The binder covers a surface of the phage gp6-like head-tail connector protein from Azospirillaceae that is made mostly of loops, with a few strand residues among them and the C-terminal tail alongside. It is a 76-residue minibinder that meets this surface mainly through its second helix, with help from the first.

Target: MLTVITPATTRRLTTVAAIKAELSLVTGADDPFIADLIARASATVERFCNRVFALETVRESVRLTVAADALSLGRWPVVSILSIIEGGKALTSADYETDGGAGFIHRLTGLDRRCDWPVGKVTVEYTAGYVAPGQPGRTLPEDIERATIMLVKAGWFARSRDPMVRTEDVSGVMATTYWVGGFGAGVCLPPDVEGLLFPHRQPSIG

Starting design: SSIAERIVEAMLMFGGSPAQIRRLYLRARNKGLLPYLPREILEIFRAMAKIKDPKELAAYMEKHREYLEEWLRSQQ

Folding the sequences together gives this model.
Amino acid sequence: MLTVITPATTRRLTTVAAIKAELSLVTGADDPFIADLIARASATVERFCNRVFALETVRESVRLTVAADALSLGRWPVVSILSIIEGGKALTSADYETDGGAGFIHRLTGLDRRCDWPVGKVTVEYTAGYVAPGQPGRTLPEDIERATIMLVKAGWFARSRDPMVRTEDVSGVMATTYWVGGFGAGVCLPPDVEGLLFPHRQPSIG
Amino acid sequence: SSIAERIVEAMLMFGGSPAQIRRLYLRARNKGLLPYLPREILEIFRAMAKIKDPKELAAYMEKHREYLEEWLRSQQ
């Protein structure tokens, strides 16, 4: 179970300014429409990757039924661990080490050796994710933003092409209707966009 | 599709990436899903999750791909 403690300032994966630069637009006339396309494209990317990329502080609880050699956190890259409660006891920084880029936490013995996480409940409070485009200290990978820009462009040009293939809304996002391959055919995104996003996907299981 | 089928499908999809395979394995273990796998497939999955070199993982997956695909077909 994961609870957001401090939500990100924004979950948008690109900016109006970046889209206007891409489209060579100089006025603000279409800014509200572009903002809407960005919102839709960002949601599509999150859903395709099965990830929230935005930097947030979260509390995540795991109930282990067997000992585990690592915990896999639901949000990454990890920026900081605020606390770990194992079986009702707070751990110190000597009790674990992180592979923050992969979102894994390893348990340590008092001799700085790795050991298993015990059966039971572990609760982790941590900050993870990327600083969004348009924010100071941006860390969002460029290929994720590029994929988002490509989806926004598809929506932008679909506006000028009447009639277009039917819009299909899986969760309110309209980006897939442009490339005519059909979201409903089991293929969600243009191949170029999928190629950019694939390394960033979280495998979905049970 | 079953939990086992979904795990095997994911193994085939992400089997070229050591990081994604290790994440898949640890998530399945953390969720208690590994017992749903047949023993032979679980051993393949455990071996994949230990391989850190992408070339070695690709070779290991190539060795087992046909078996995993055939197993999936037999479940459908």
């Amino acid at each position: 179970m994961l609870t957001v403690i401090t939500p990100a300032t924004t979950r948008r994966l690109t900016t109006v300014a970046a889209i206007k630069a891409e489209l060579s637009l100089v006025t603000g006339a279409d800014d509200p429409f572009i903002a809407d396309l960005i919102a839709r494209a960002s949601a599509t990317v999150e859903r395709f990757c099965n990830r929230v990329f935005a930097l947030e502080t979260v509390r995540e609880s795991v109930r282990l039924t067997v000992a585990a050699d690592a915990l896999s956190l639901g949000r990454w890259p990890v920026v900081s661990i605020l606390s770990i409660i194992e079986g009702g006891k707070a751990l110190t920084s000597a009790d674990y080490e992180t592979d923050g880029g992969a979102g894994f936490i390893h348990r340590l013995t008092g001799l700085d050796r790795r050991c298993d996480w015990p059966v039971g409940k572990v609760t982790v409070e941590y900050t993870a994710g990327y600083v969004a485009p348009g924010q100071p200290g941006r860390t969002l990978p460029e290929d994720i933003e590029r994929a988002t820009i490509m989806l926004v462009k598809a929506g932008w040009f679909a506006r000028s092409r009447d009639p277009m293939v039917r819009t299909e809304d899986v969760s309110g996002v309209m980006a897939t209707t442009y490339w005519v391959g059909g979201f409903g055919a089991g293929v969600c995104l243009p191949p170029d966009v999928e190629g950019l996003l694939f390394p960033h996907r979280q495998p979905s299981i049970g | 599709s079953s939990i086992a089928e979904r795990i095997v499908e994911a193994m085939l999809m992400f089997g070229g990436s050591p990081a994604q395979i290790r994440r898949l394995y640890l998530r399945a273990r953390n969720k208690g899903l590994l017992p749903y796998l047949p023993r032979e497939i679980l051993e393949i999955f455990r071996a994949m999750a230990k391989i850190k070199d992408p070339k070695e993982l690709a070779a290991y997956m190539e060795k087992h791909r046909e078996y995993l695909e055939e197993w999936l077909r037999s479940q459908q």

None of these binders has been made or assayed, so every structure and every effect on binding is a prediction. Each step makes one or two replacements in the working design, the best variant up to that point.

## Step 1: Serine at 31

K31→S leaves predicted binding essentially unchanged. The lysine, on the binder's second helix, only grazes target I205 and G206, and serine makes no lasting contact, so there seems to be little to lose here. The starting sequence remains the working design.

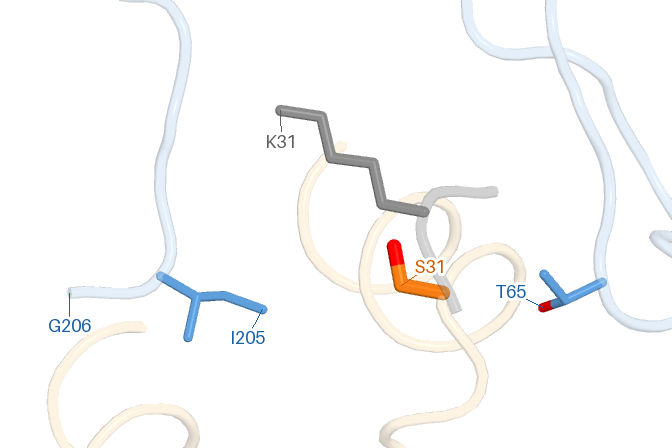
K31→S beside target T65, I205 and G206, with the old side chain in gray, the new one in orange and target residues in blue. Dashes in these pictures mark polar contacts in a single prediction; the text goes by what most predictions agree on, which may be fewer bonds.

## Step 2: Phenylalanine at 23

R23→F performs on a par with the working design in silico. This second-helix arginine hydrogen-bonds to target S72 and the backbone of L73 and A102, while lying against W76 and F104. Phenylalanine gives up those bonds and rests on target F104, Q202 and P203. Nonpolar contact apparently makes up for the polar loss, but no more, and R23 stays.

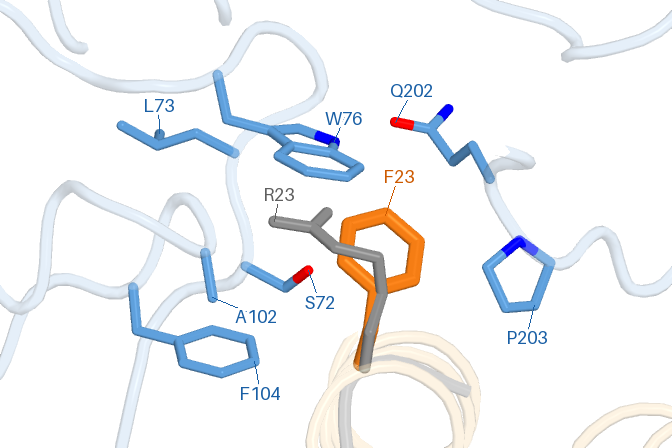
R23→F among target S72, W76, F104, Q202 and P203.

## Step 3: Arginine at 24

L24→R is predicted to weaken binding severely. The leucine reaches from the second helix to P203 and I205 in the target's tail, and with arginine there the binder can no longer be placed reliably. A long, charged side chain is probably a poor partner for this nonpolar patch, and L24 is retained.

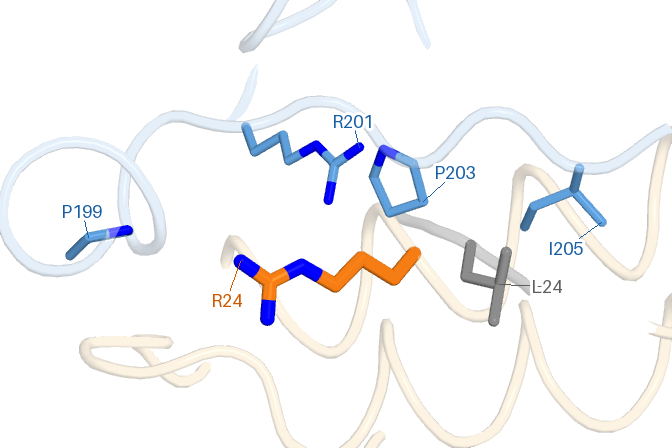
L24→R near target P199, R201, P203 and I205.

## Step 4: Glutamine at 13, leucine at 23

M13→Q/R23→L underperforms in silico and is set aside. It removes both the first-helix methionine that leans on target F198 and the arginine that bonds to target S72, L73 and A102. The variant has no dependable binding mode, and this pair alone cannot tell us which replacement is responsible.

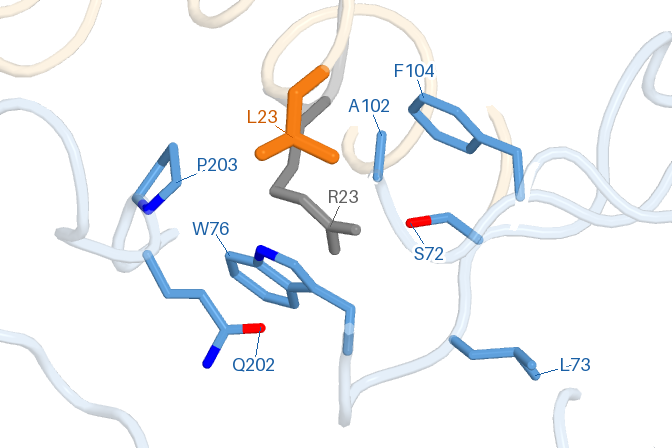
R23→L with target S72, L73, W76, A102 and F104.

## Step 5: Leucine at 23 alone

R23→L by itself is predicted to weaken binding, so it can do harm without M13→Q. The placement is again too uncertain to read new contacts from. Since phenylalanine also lacks arginine's hydrogen bonds and is tolerated, shape is a likelier cause: the shorter, branched leucine may not span the surface around target F104. The working design keeps R23.

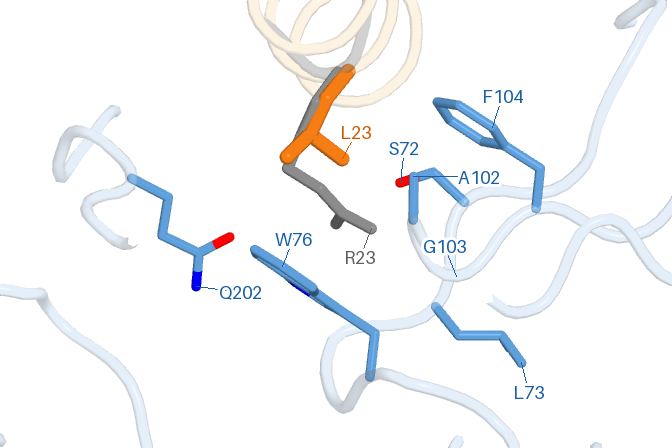
R23→L beside target W76, A102, G103, F104 and Q202.

## Step 6: Valine at 30

N30→V makes no appreciable difference in silico. The asparagine, late in the second helix, touches target L64 and hydrogen-bonds to the backbone of A70 and S72. Valine keeps the L64 contact and bonds to target T65 through its own backbone. That looks like an even trade, and it is not carried forward.

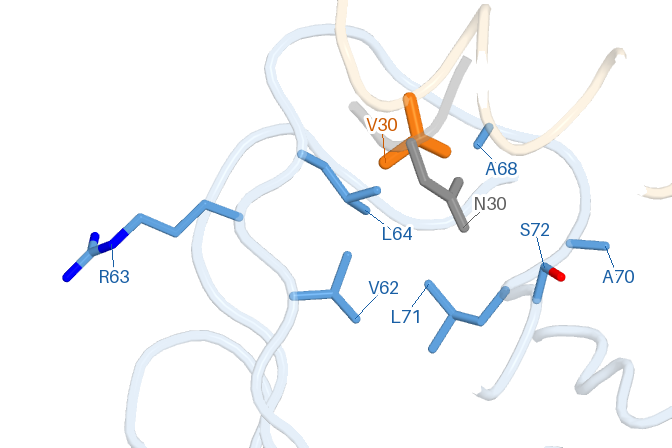
N30→V near target R63, L64, A70 and S72.

## Step 7: Glutamine at 10

A10→Q is predicted to strengthen binding. Alanine at this first-helix position has no steady partner, whereas glutamine reaches target S204, lies against it and hydrogen-bonds to its backbone. Binder R6 also picks up that backbone, although binder R23 loses its bonds to target S72 and L73. The likely benefit is a better hold on the tail, whose exposed peptide groups suit an amide side chain. Q10 enters the working design.

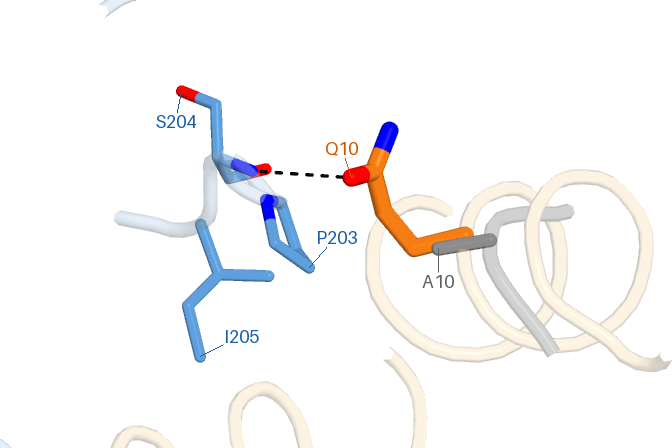
A10→Q alongside target P203, S204 and I205.

## Step 8: Valines at 24 and 27

L24→V/R27→V underperforms the new working design in silico. V24 still meets target P203 and I205. Binder R27, a turn along the helix, by now only skims the target around S72 and the tail, and V27 just brushes S72. Binder R6 lets go of target S204, while binder R23 regains its bonds to target S72 and L73. Valine's short reach and low helix propensity could both contribute, but the two replacements cannot be separated, and neither is kept.

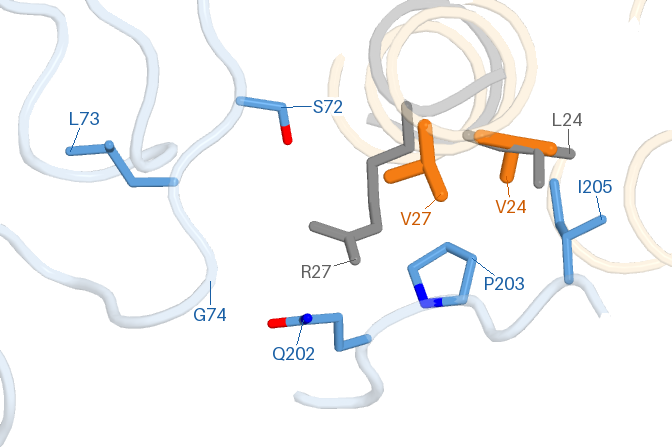
L24→V/R27→V with target S72, L73, G74, P203 and I205.

## Step 9: Methionine at 20, tyrosine at 33

Q20→M/L33→Y outperforms the working design by a wide margin in silico. On the second helix, glutamine's hydrogen bonds to the backbone of target F198 and R201 give way to methionine nestled against target W76, Q202 and P203. In the loop after that helix, tyrosine settles onto target I205, which the leucine was scarcely reaching. Both plausibly bury more nonpolar surface, though this step does not divide the credit. Both are carried forward.

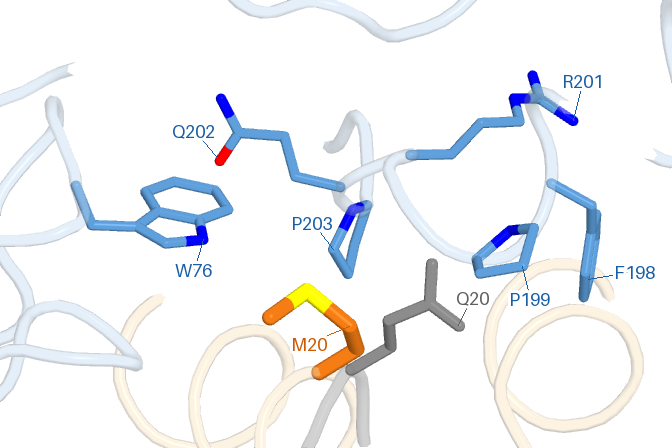
Q20→M among target W76, F198, R201, Q202 and P203.

## Step 10: Valine at 29

With R29→V, predicted binding holds level. The arginine, on the second helix, lies along target V66 and hydrogen-bonds to the backbone of A67, while valine touches A68 instead. This target loop seems to accept either arrangement, and R29 stays.

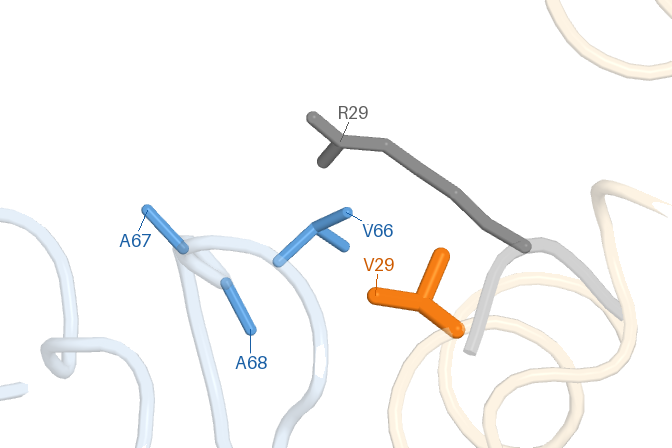
R29→V next to target V66, A67 and A68.

## Step 11: Lysine at 27, valine at 29

R27→K/R29→V is neutral in silico. Lysine preserves the contact R27 now makes with target I205 but loses its hydrogen bond to the P203 backbone. Valine gives up the bond to target A67 and only skirts T65 and V66. Neither arginine appears essential, but the pair brings no gain and is not adopted.

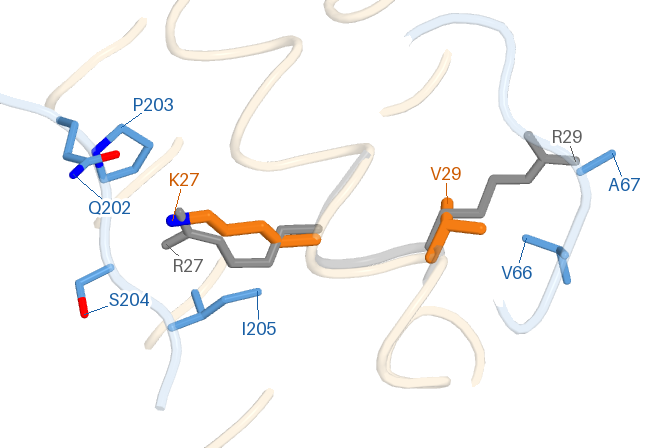
R27→K/R29→V with target V66, A67, P203 and I205.

## Step 12: Glutamate at 22

R22→E underperforms badly in silico. In the working design, this second-helix arginine forms a salt bridge with target D69 and rests against F104. The glutamate variant yields no trustworthy complex, presumably because it turns attraction to D69 into repulsion and offers less to the aromatic ring. R22 is retained.

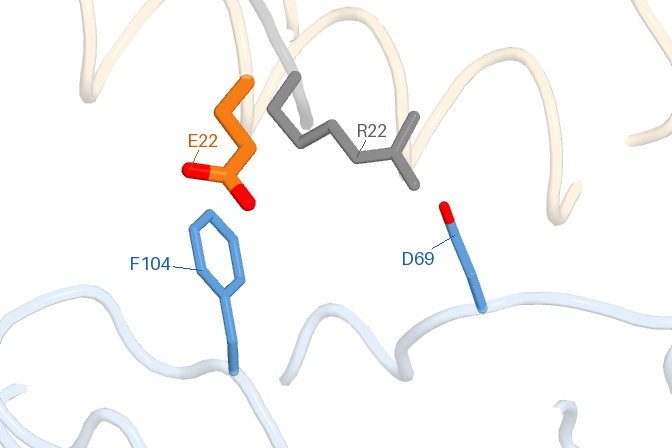
R22→E beside target D69 and F104.

## Step 13: Methionine at 23

R23→M is predicted to strengthen binding. Arginine's bonds to the backbone of target L73 and A102 disappear, and methionine contacts W76, F104, Q202 and P203. Binder R27 meanwhile leaves the target's P203 backbone to hydrogen-bond with S72 and the L73 backbone.

Hydrophobicity alone cannot explain this, given the neutral phenylalanine and the unfavorable leucine. A flexible, unbranched chain may fit best between the target's aromatic rings and its tail, although those earlier variants lacked Q10, M20 and Y33, so context may matter too. M23 joins the working design.

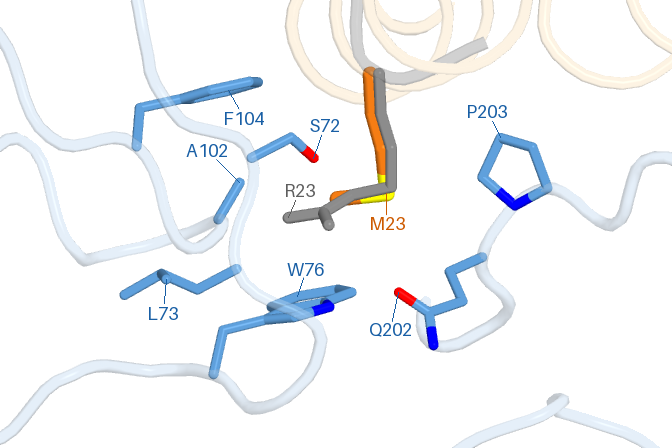
R23→M among target L73, W76, A102, F104, Q202 and P203.

## Step 14: Glutamines at 20 and 30

M20→Q/N30→Q roughly matches the working design in silico. Position 20 exchanges its contacts with target W76, Q202 and P203 for hydrogen bonds to the backbone of F198 and R201. Binder N30, by now engaged with target R63, L64 and T65, becomes a glutamine that touches V62 and S72 and bonds to the S72 backbone. The two effects may be small or may cancel, and the pair is not taken up.

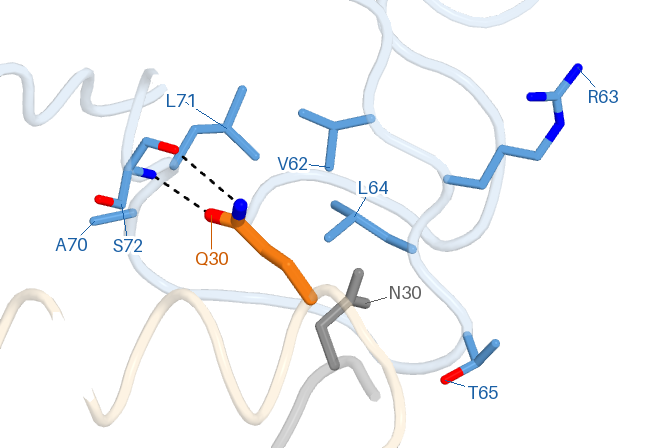
N30→Q near target V62, R63, L64, T65 and S72.

## Step 15: Glutamate at 19, serine at 26

A19→E/L26→S is predicted to weaken binding. Both sit on the second helix, where glutamate makes fuller contact with target A102 than alanine does, but serine hardly reaches target F104, on which the leucine rests. Binder M23 also loses F104, and binder R22 switches its salt bridge from target D69 to D99. Uncovering F104 is a plausible cause, though the added charge may share the blame. Both replacements are dropped.

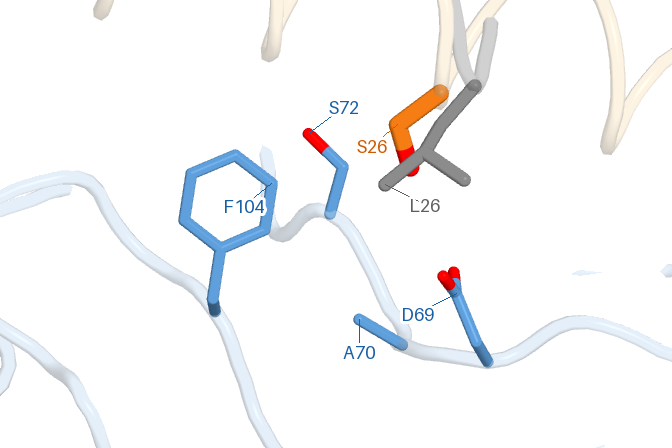
L26→S with target D69, A70, S72 and F104.

## Step 16: Glutamine at 20 alone

On its own, M20→Q underperforms in silico, so M20 stays. Glutamine again bonds to the backbone of target F198 and R201 at the expense of contact with W76, Q202 and P203. This isolates a contribution from methionine, whose buried surface seems worth more than those bonds. It also suggests that N30→Q offsets the loss in step 14, although that replacement is never tried alone.

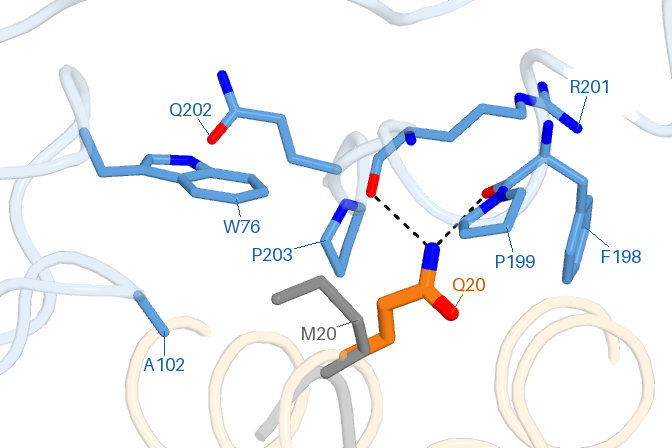
M20→Q beside target W76, F198, R201, Q202 and P203.

## The resulting design

The best design of the series carries A10→Q/Q20→M/R23→M/L33→Y. It far outperforms the starting design in silico, and its interface is predicted with confidence.

Final design: SSIAERIVEQMLMFGGSPAMIRMLYLRARNKGYLPYLPREILEIFRAMAKIKDPKELAAYMEKHREYLEEWLRSQQ

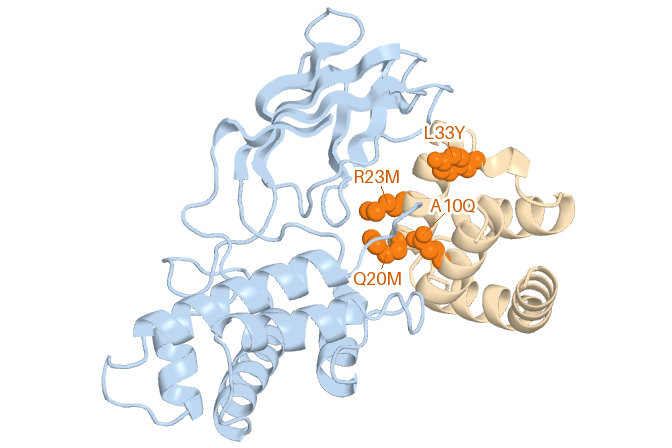
The whole final complex, with the target in pale blue, the binder in pale orange and the side chains that differ from the start as orange spheres.

## What this target wants

The predictions favor a nonpolar center on the binder's second helix, facing target W76, F104, P203 and I205. Flexible methionines at 20 and 23 have the most direct support, each doing better than the hydrogen-bonding residue it replaces. Beside them, binder L24 covers target P203 and I205, and binder L26 covers F104.

Around that center, they favor a positive side chain at 22 for target D69 and a glutamine at 10 that can reach the target's S204 backbone. Binder M13, F14 and Y33 add bulky contacts along the target's C-terminal stretch, though their individual worth is not isolated. Positions 27, 29, 30 and 31 each tolerate at least one alternative.

The predictions argue most strongly against arginine at 24 and an acidic residue at 22. They also disfavor leucine at 23, a lone return to glutamine at 20, paired valines at 24 and 27, and serine at 26 combined with glutamate at 19.